Researcher: The target is an acyl carrier protein from Methylobacter, and the binder is an antibody Fv.

Target sequence: MTPQAEHHLTRDHIFTVMQAQLKKLADSYETIPEEIHWSDSIMTDLGFDSITVVELCCAVEEALQIKELPLNQWLNEQSEKDGERYTIASFVDLVLSANAPH

Starting binder: VH: EVQLVESGGGLVQPGGSLRLSCAASGFTFSNKNMNWVRQAPGKGLEWVSYISSDGDSTYYADSVKGRFTISRDNAKNSLYLQMNSLRAEDTAVYYCARFGGAPRNGDLGYHWGQGTLVTVSS VL: DIQLTQSPSSLSASVGDRVTITCQASQDIAIALNWYQQKPGKAPKLLIYDASTLQTGVPSRFSGSGSGTDFTFTISSLQPEDIATYYCQQLDSSTEITFGGGTKVEIK

Backbone model:
Amino acid sequence: MTPQAEHHLTRDHIFTVMQAQLKKLADSYETIPEEIHWSDSIMTDLGFDSITVVELCCAVEEALQIKELPLNQWLNEQSEKDGERYTIASFVDLVLSANAPH
Amino acid sequence: EVQLVESGGGLVQPGGSLRLSCAASGFTFSNKNMNWVRQAPGKGLEWVSYISSDGDSTYYADSVKGRFTISRDNAKNSLYLQMNSLRAEDTAVYYCARFGGAPRNGDLGYHWGQGTLVTVSS
Amino acid sequence: DIQLTQSPSSLSASVGDRVTITCQASQDIAIALNWYQQKPGKAPKLLIYDASTLQTGVPSRFSGSGSGTDFTFTISSLQPEDIATYYCQQLDSSTEITFGGGTKVEIK
């Protein structure tokens, strides 16, 4: 039996995976906060650009053993928001919604 | 503090070969995807090739496929471009470039070298 | 295979003028569009990334807008030091990178 057959996606599990991947993507010269919060913007608070968000997305897909996320749709939707955009919470919701049972 | 330094350019005859090198410092080279971009004299920028951080994925512009080979040596913080079967239209300044990362936080993910000139002429 | 159509190819304007350059992608690239300035003999310098975000240290007279396929770069008040060629760059995929044809900006 593989570990992936026993896993269900939860917000906390996705968040833990994201923290690991974000810290790996940071360079020694790229500063990110020690504590990463749900309301942090991946772009404005953590300072990543969209190409690195693509890399993050690929790494999260691999770590969670899930299918390709609709990242371009999410990027477009986030770009049109008036308030907080590209938050950790919104990316976690993307992962959850893309893998919700039909 | 981030530096990318190209070398190996020069004058070469059509059909000849050159190997370009790019020495990287000031960042974790083995964690970053790398690119070659060229610019013919008086012309625009043309992407040439890409290599993933681990070296497992490589891609090429159609204009250079089968003639150019990108490679890297992560232990030496070095990127390479082997150029074979050179043509007059390959005459350009060749840049080693890194894209992406966290440009807002002062350590710009976007870095270009100074370029090295390749002239293909008989 | 994504094409970027950049317009105009060249322009001439007076100091203080508003300058507008457009870039159109052949398919939806979301916000993955950057703008560079290149001066003769120098490597390109990133001005704007992700369509509208100003790079650290870039003067506020530079701005960008757009998403999807249509993007605009603006210099609100042209300065003598802004003489350069400007390029858009698409980065929708980490493995597929494309540049626009460039816009040469000159002072009248």
């Amino acid at each position: 039996m593989t570990p992936q057959a026993e896993h269900h996606l939860t917000r906390d599990h996705i968040f833990t995976v994201m923290q690991a991947q974000l810290k790996k993507l940071a360079d020694s010269y790229e500063t990110i906060p020690e504590e990463i919060h749900w309301s942090d913007s991946i772009m404005t608070d953590l300072g990543f650009d969209s190409i690195t968000v693509v890399e993050l997305c690929c790494a999260v897909e691999e770590a969670l053993q899930i299918k390709e996320l609709p990242l371009n749709q999410w990027l477009n939707e986030q770009s049109e928001k008036d308030g907080e955009r590209y938050t950790i919470a919104s990316f976690v919701d993307l992962v959850l919604s893309a893998n919700a049972p039909h | 503090e981030v530096q990318l330094v190209e070398s190996g350019g020069g004058l070469v005859q059509p059909g000849g070969s050159l190997r370009l090198s790019c020495a990287a410092s000031g960042f974790t080279f083995s964690n970053k995807n790398m690119n070659w971009v060229r610019q013919a004299p008086g012309k625009g920028l043309e992407w040439v090739s890409y290599i993933s951080s681990d070296g497992d994925s490589t891609y090429y512009a159609d204009s250079v496929k089968g003639r150019f080979t990108i490679s890297r040596d992560n232990a030496k913080n070095s990127l390479y471009l082997q150029m074979n079967s050179l043509r007059a239209e390959d005459t350009a300044v060749y840049y080693c470039a890194r894209f992406g990362g966290a440009p807002r936080n002062g350590d710009l993910g976007y870095h270009w070298g100074q370029g090295t000139l390749v002239t293909v002429s008989s | 295979d994504i094409q970027l159509t950049q317009s105009p190819s060249s322009l001439s304007a007076s100091v203080g003028d508003r300058v507008t350059i457009t870039c159109q992608a052949s398919q939806d690239i979301a916000i993955a569009l950057n703008w560079y300035q290149q001066k003769p003999g120098k490597a390109p310098k990133l001005l704007i990334y992700d369509a509208s975000t100003l790079q650290t240290g870039v003067p506020s007279r530079f701005s960008g807008s757009g998403s999807g396929t249509d993007f605009t770069f603006t210099i609100s008040s042209l300065q003598p030091e802004d003489i350069a060629t400007y390029y858009c760059q698409q980065l929708d995929s980490s493995t597929e990178i494309t540049f626009g044809g460039g816009t040469k900006v000159e002072i009248k």

What is the site like?

Modeller: It spans helices and loops, mixing acidic residues such as Asp27, Asp49 and Glu55 with hydrophobic ones such as Met43, Ile51 and Leu75. Target residues take no prefix, while H: and L: mark the binder's heavy and light chains, each numbered sequentially. All structures and binding outcomes here are computed predictions, not measurements. Each trial edits the reference, meaning the best design so far.

Researcher: Were the binder to carry arginine in place of H:Tyr110, how would it fare?

Modeller: Likely worse than the reference, so tyrosine stays. This CDR-H3 residue lies against Asp49 and hydrogen-bonds to it. Arginine might seem a natural partner for aspartate, but the variant has no reliable pose, which suggests that charge cannot replace the ring's fit.

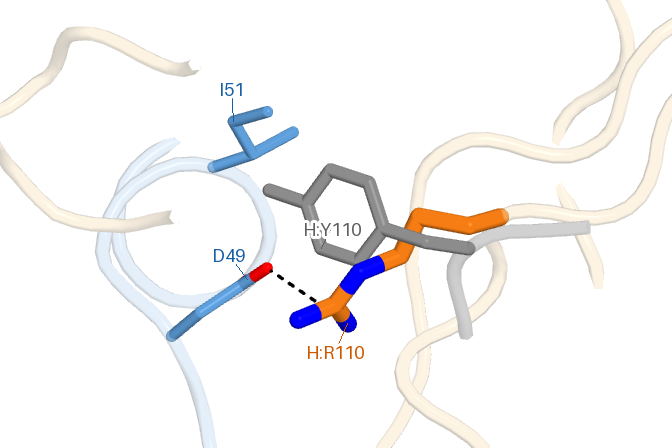
Arginine (orange) in place of H:Tyr110 (gray), with target residues Asp49 and Ile51 in blue. Here and below, any dashes link polar atoms that lie close in one sampled model; the text counts only contacts that most of the models share.

Researcher: Suppose isoleucine goes in place of H:Gly26. Would that be an upgrade?

Modeller: Yes, a predicted upgrade, and it carries forward. The CDR-H1 glycine only grazes Tyr29, and isoleucine makes no consistent target contact, so the contacts don't explain the gain.

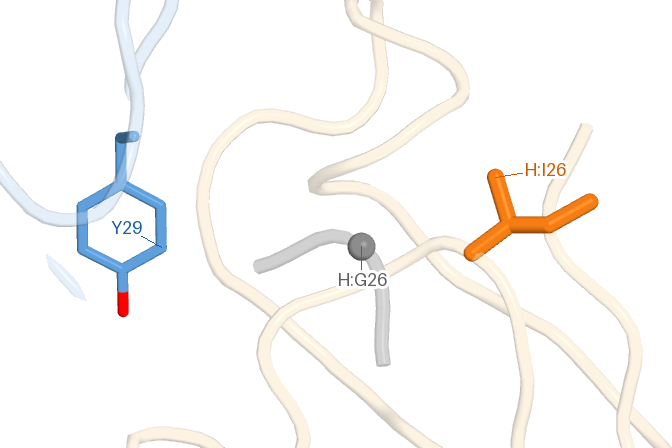
Isoleucine in place of H:Gly26, with target Tyr29.

Researcher: Take serine in place of H:Gly101, glutamate in place of H:Leu108, tyrosine in place of L:Asp28 and valine in place of L:Ser52. True or false: binding falls below the reference.

Modeller: True, predicted binding is far worse, and none is kept. The H:Gly101 backbone hydrogen-bonds to Asp49 and Thr52, L:Asp28 bonds to Asn76, H:Leu108 brushes Thr31, and L:Ser52 has no stable contact. The variant cannot be placed confidently. Disturbed hydrogen bonds or a new carboxylate near an acidic surface could be responsible, but no edit is isolated.

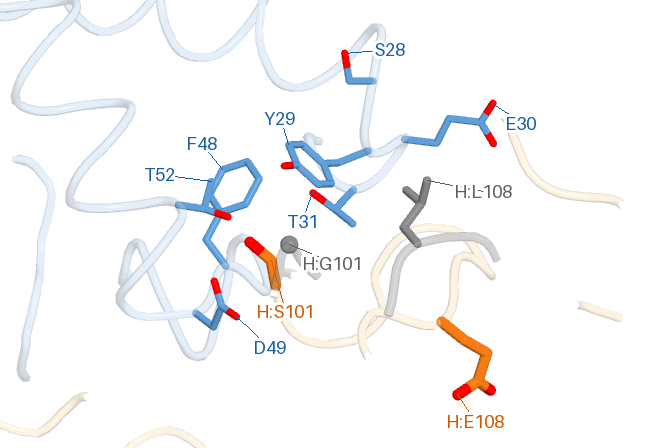
Serine in place of H:Gly101 and glutamate in place of H:Leu108, overlaid on the earlier pose, with target Thr31, Asp49 and Thr52.

Researcher: What happens to binding with glycine in place of H:Leu108?

Modeller: It likely stays put, so leucine remains. A faint touch on Thr31 gives way to faint touches on Tyr29 and Glu30. Elsewhere, H:Arg98 gains a salt bridge to Glu30, H:Ala102 settles against that residue, and H:Asn105 bonds to the Leu46 backbone, without apparent net benefit.

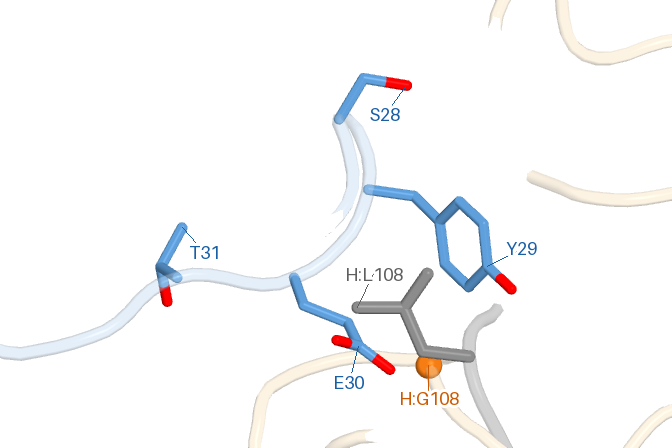
Glycine in place of H:Leu108, with target Tyr29, Glu30 and Thr31.

Researcher: How would the binder fare with tyrosine in place of L:Asp50?

Modeller: Likely worse than the reference, which stands. This CDR-L2 aspartate rests against Asp49 and Ser50, hydrogen-bonding to the serine's side chain and backbone. Tyrosine yields no trustworthy pose. A compact hydrogen-bond acceptor seems to suit this spot despite the neighbouring negative charge.

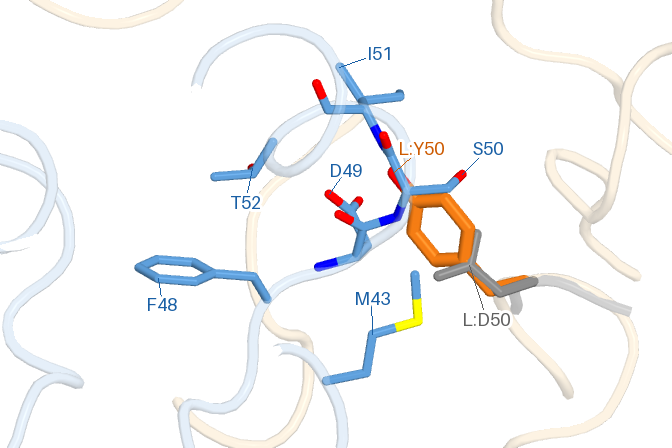
Tyrosine in place of L:Asp50, overlaid on the earlier pose, with target Asp49, Ser50 and Ile51.

Researcher: Suppose we have asparagine in place of H:Lys32, lysine in place of H:Gly100, threonine in place of H:Leu108 and leucine in place of L:Ala30. An upgrade?

Modeller: No, a large predicted downgrade, and all are dropped. In the reference, H:Lys32 has no lasting contact, H:Gly100 skims Asp49 and Ile51, H:Leu108 skims Thr31, and L:Ala30 sits against Asn72 and Leu75. The variant's pose is uncertain. Enlarging the glycine or alanine may crowd the interface, though the blame cannot be assigned.

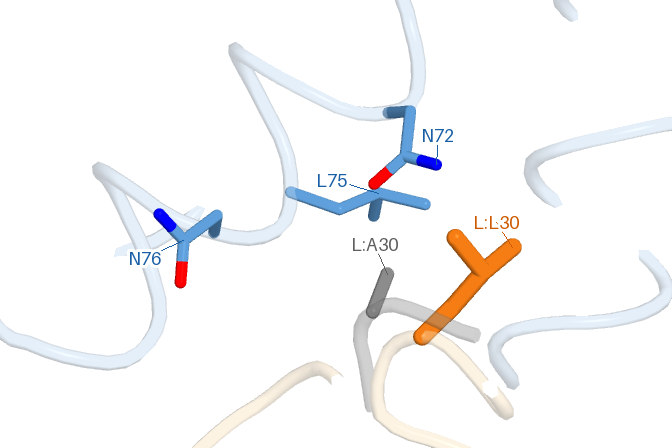
Leucine in place of L:Ala30, with target Asn72, Leu75 and Asn76.

Researcher: True or false: with glycine in place of L:Ser93, the binder no longer binds as well.

Modeller: False; it is expected to bind about as well, and serine stays. Serine has no regular partner and glycine merely brushes Val54, so this side chain seems to contribute little.

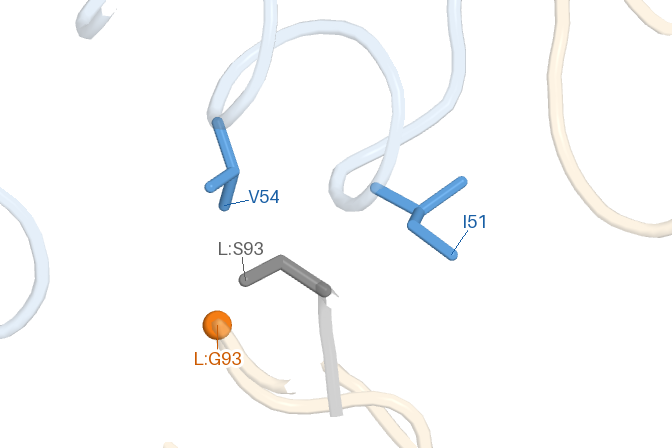
Glycine in place of L:Ser93, with target Ile51 and Val54.

Researcher: What happens to binding with arginine in place of L:Ser94?

Modeller: It likely goes up, making this the reference. The CDR-L3 serine has no persistent contact, whereas arginine forms salt bridges with Glu61 and Glu68 and lies along the latter. Its length and positive charge plausibly engage acids beyond serine's reach.

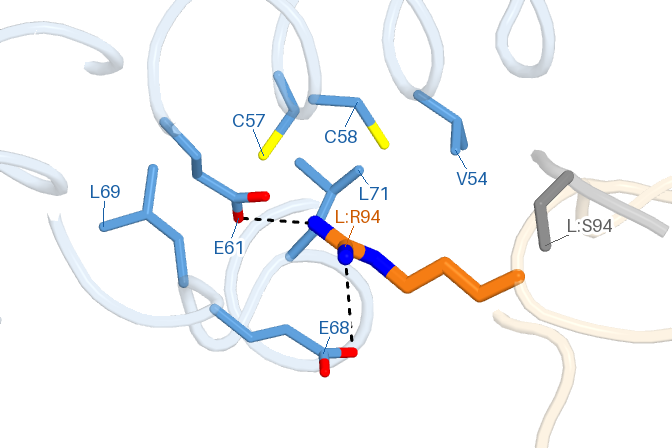
Arginine in place of L:Ser94, with the old binder overlaid on the new pose beside target Glu61 and Glu68.

Researcher: Were it to carry tyrosine in place of H:Ile26, lysine in place of H:Gly100, glutamine in place of L:Ala32 and leucine in place of L:Asp92, how would it fare?

Modeller: Likely far worse, so the reference holds. There, the H:Ile26 backbone now hydrogen-bonds to Tyr29 and L:Asp92 bonds to Asn72. H:Gly100 grazes Asp49, Ile51 and Thr52, and L:Ala32 grazes Ser50. No dependable pose emerges for the variant. Lysine at H:100 recurs from another losing combination, which makes it suspect without proving it the cause.

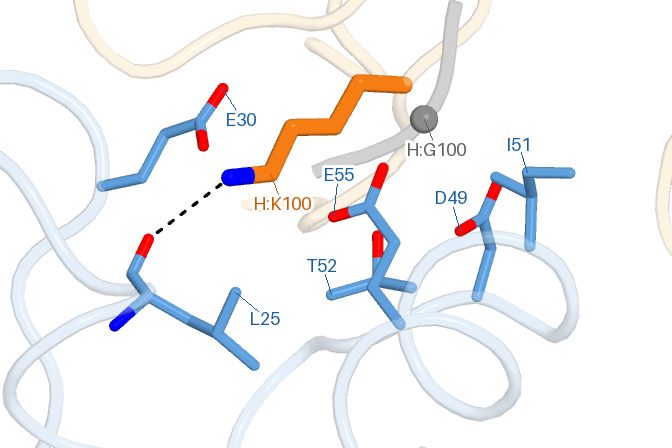
Lysine in place of H:Gly100, with target Asp49, Ile51 and Thr52.

Researcher: Suppose valine goes in place of L:Ala32. Is that an upgrade?

Modeller: Yes, a modelled upgrade, and it is kept. Where alanine hardly reaches Ser50, valine nestles against Ser50, Ile51 and Val54, so a small branched hydrophobe probably fills spare room. In addition, L:Leu91 meets Val54, L:Arg94 meets Cys58, and H:Lys32 bonds to the Ala26 backbone.

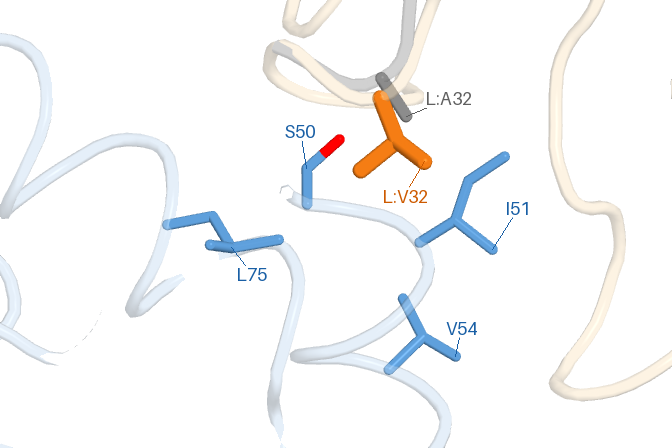
Valine in place of L:Ala32, with target Ser50, Ile51 and Val54.

Researcher: Take arginine in place of H:Lys32, glycine in place of H:Pro103, lysine in place of H:Leu108 and phenylalanine in place of L:Ile31. True or false: binding falls below the reference.

Modeller: False; it is predicted to bind better, and all carry forward. L:Ile31 rests only on Met43, while phenylalanine also covers Ser50, Leu75, Ser79 and Tyr86, a largely hydrophobic patch suited to a ring. H:Lys108 keeps leucine's packing against Asp49 and adds a hydrogen bond to the Gly47 backbone. Conversely, H:Gly103 loosens proline's contact with Gly47, and H:Arg32 only skims Asp27, losing lysine's bonds to the Leu25 and Ala26 backbones. The gain belongs to the set.

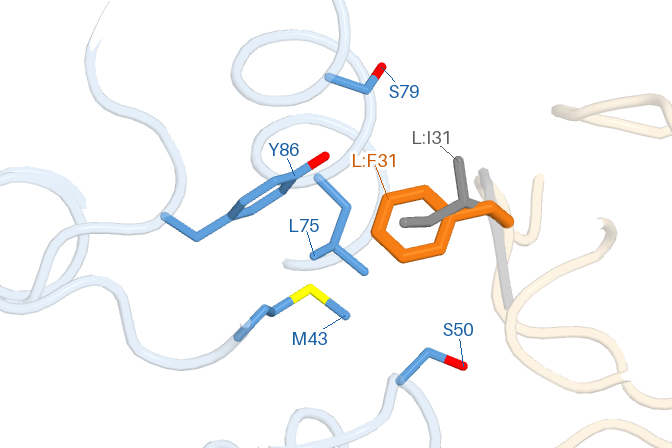
Phenylalanine in place of L:Ile31, with target Met43, Ser50, Leu75, Ser79 and Tyr86.

Researcher: What happens with arginine in place of H:Ser52, asparagine in place of H:Ala102, glycine in place of H:Arg104 and tyrosine in place of L:Thr95?

Modeller: Binding likely goes up, and this becomes the reference. H:Ser52 has no steady partner, but arginine lies on Ala59 and forms a salt bridge with Glu62. H:Asn102 extends alanine's Phe48 packing to Ala26 and Gly47 and hydrogen-bonds with Asp27, Thr31 and Leu46; an amide plausibly suits their exposed loop backbones. H:Gly104 gives up arginine's glancing contacts with Thr31, Asp45 and Gly47.

Where L:Thr95 brushes Cys58, tyrosine presses against Cys58 and Glu55 and bonds to the latter's backbone. Elsewhere, H:Tyr50 engages Glu55 and H:Ser57 bonds to Glu62, while H:Arg98 loses a salt bridge to Asp27. No single edit can claim the improvement.

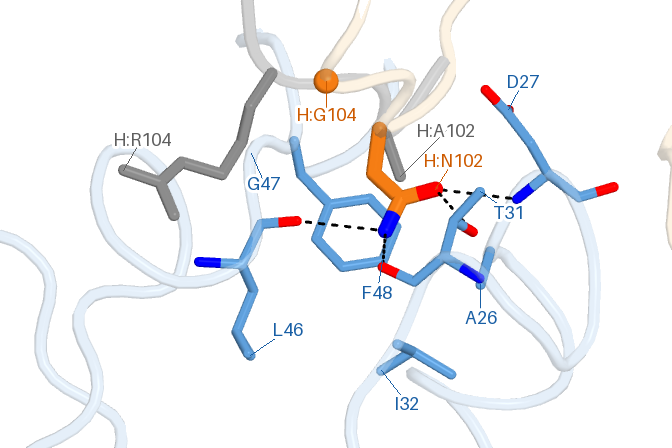
Asparagine in place of H:Ala102 and glycine in place of H:Arg104, with target Asp27, Thr31, Leu46 and Phe48.

Researcher: How would the binder fare with threonine in place of H:Ser57?

Modeller: Likely on par with the reference, so serine remains. Either residue hydrogen-bonds to Glu62, and the extra methyl brings no evident advantage. L:Tyr95 loses its packing against Glu55.

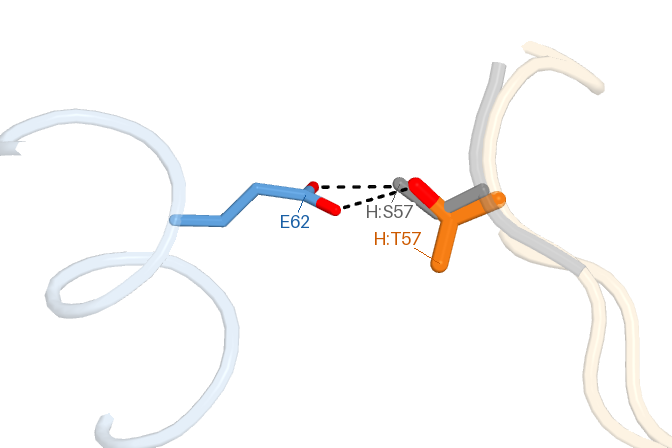
Threonine in place of H:Ser57, with target Glu62.

Researcher: Suppose methionine goes in place of L:Ala30. Would that be an upgrade?

Modeller: No, a predicted downgrade, and alanine stays. Methionine retains the Asn72 and Leu75 contacts and reaches Asn76, but L:Asp28 loses its hydrogen bond there, and H:Tyr50 its packing against Glu55. The added bulk may displace more useful interactions.

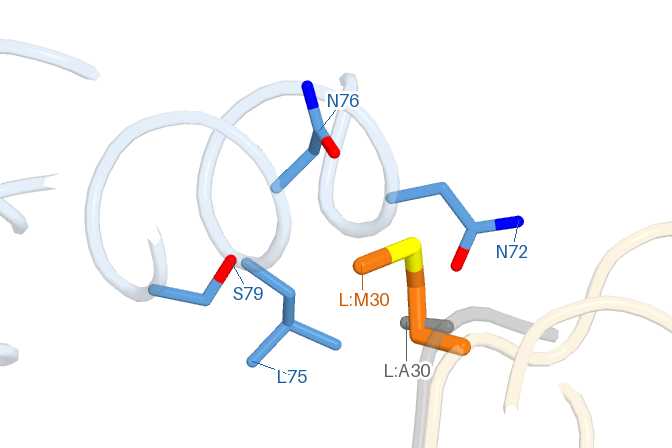
Methionine in place of L:Ala30, with target Asn72, Leu75 and Asn76.

Researcher: True or false: with histidine in place of H:Tyr59, the binder no longer binds as well.

Modeller: False; computed binding is about the same, and the reference is unchanged. Tyrosine hydrogen-bonds to Glu62, while histidine finds no stable partner. Packing against Glu55 passes from H:Tyr50 to H:Asn33. The tyrosine's bond seems dispensable, perhaps because Glu62 has other partners.

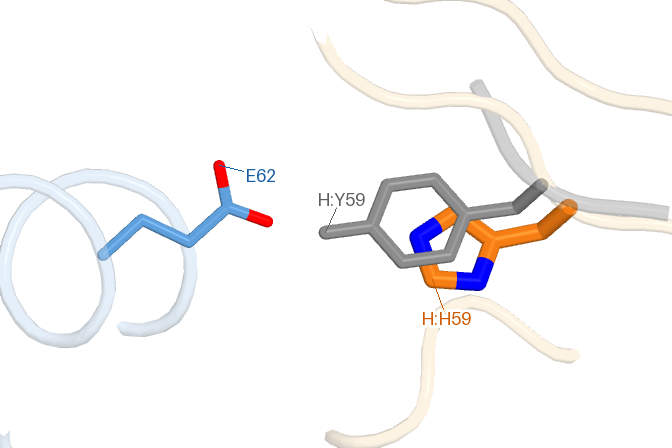
Histidine in place of H:Tyr59, with target Glu62.

Researcher: Which design is best overall?

Modeller: The current reference, which has a confidently modelled interface and is predicted to bind far better than the start. It carries H:Ile26, H:Arg32, H:Arg52, H:Asn102, H:Gly103, H:Gly104, H:Lys108, L:Phe31, L:Val32, L:Arg94 and L:Tyr95.

Its sequence: VH: EVQLVESGGGLVQPGGSLRLSCAASIFTFSNRNMNWVRQAPGKGLEWVSYIRSDGDSTYYADSVKGRFTISRDNAKNSLYLQMNSLRAEDTAVYYCARFGGNGGNGDKGYHWGQGTLVTVSS VL: DIQLTQSPSSLSASVGDRVTITCQASQDIAFVLNWYQQKPGKAPKLLIYDASTLQTGVPSRFSGSGSGTDFTFTISSLQPEDIATYYCQQLDSRYEITFGGGTKVEIK

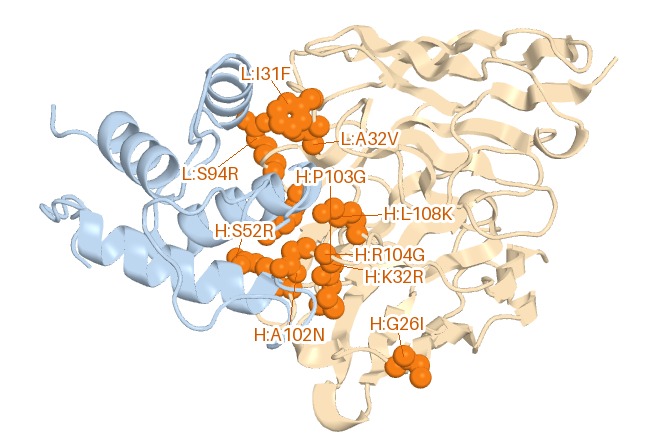
The whole final complex, with the target pale blue, the binder pale orange and side chains that differ from the start as orange spheres.

Researcher: What does this target want from a binder?

Modeller: The predictions favor preserving the hydrogen bonds around Asp49, Ser50 and Thr52, made by H:Gly101, H:Tyr110 and L:Asp50. Beside them, they favor hydrophobic cover: L:Val32 and L:Leu91 over Ile51 and Val54, and an aromatic ring at L:31 over Met43, Leu75 and Tyr86.

Well-placed positive charges suit the acids. Arginine at L:94 helps on its own, though its salt bridges are not among the final contacts, where H:Arg52 pairs with Glu62 and H:Arg32 with Asp27. An amide at H:102 fits the target's loops, and tyrosine at L:95 fits Glu55 and Cys58. These, like L:Phe31 and the heavy-chain arginines, have support only from combined edits.

The predictions argue against arginine at H:110, tyrosine at L:50, bulk at L:30 and, less certainly, enlarging H:Gly100 or H:Gly101. Added size or charge appears to pay where it reaches new partners while leaving the central hydrogen bonds intact.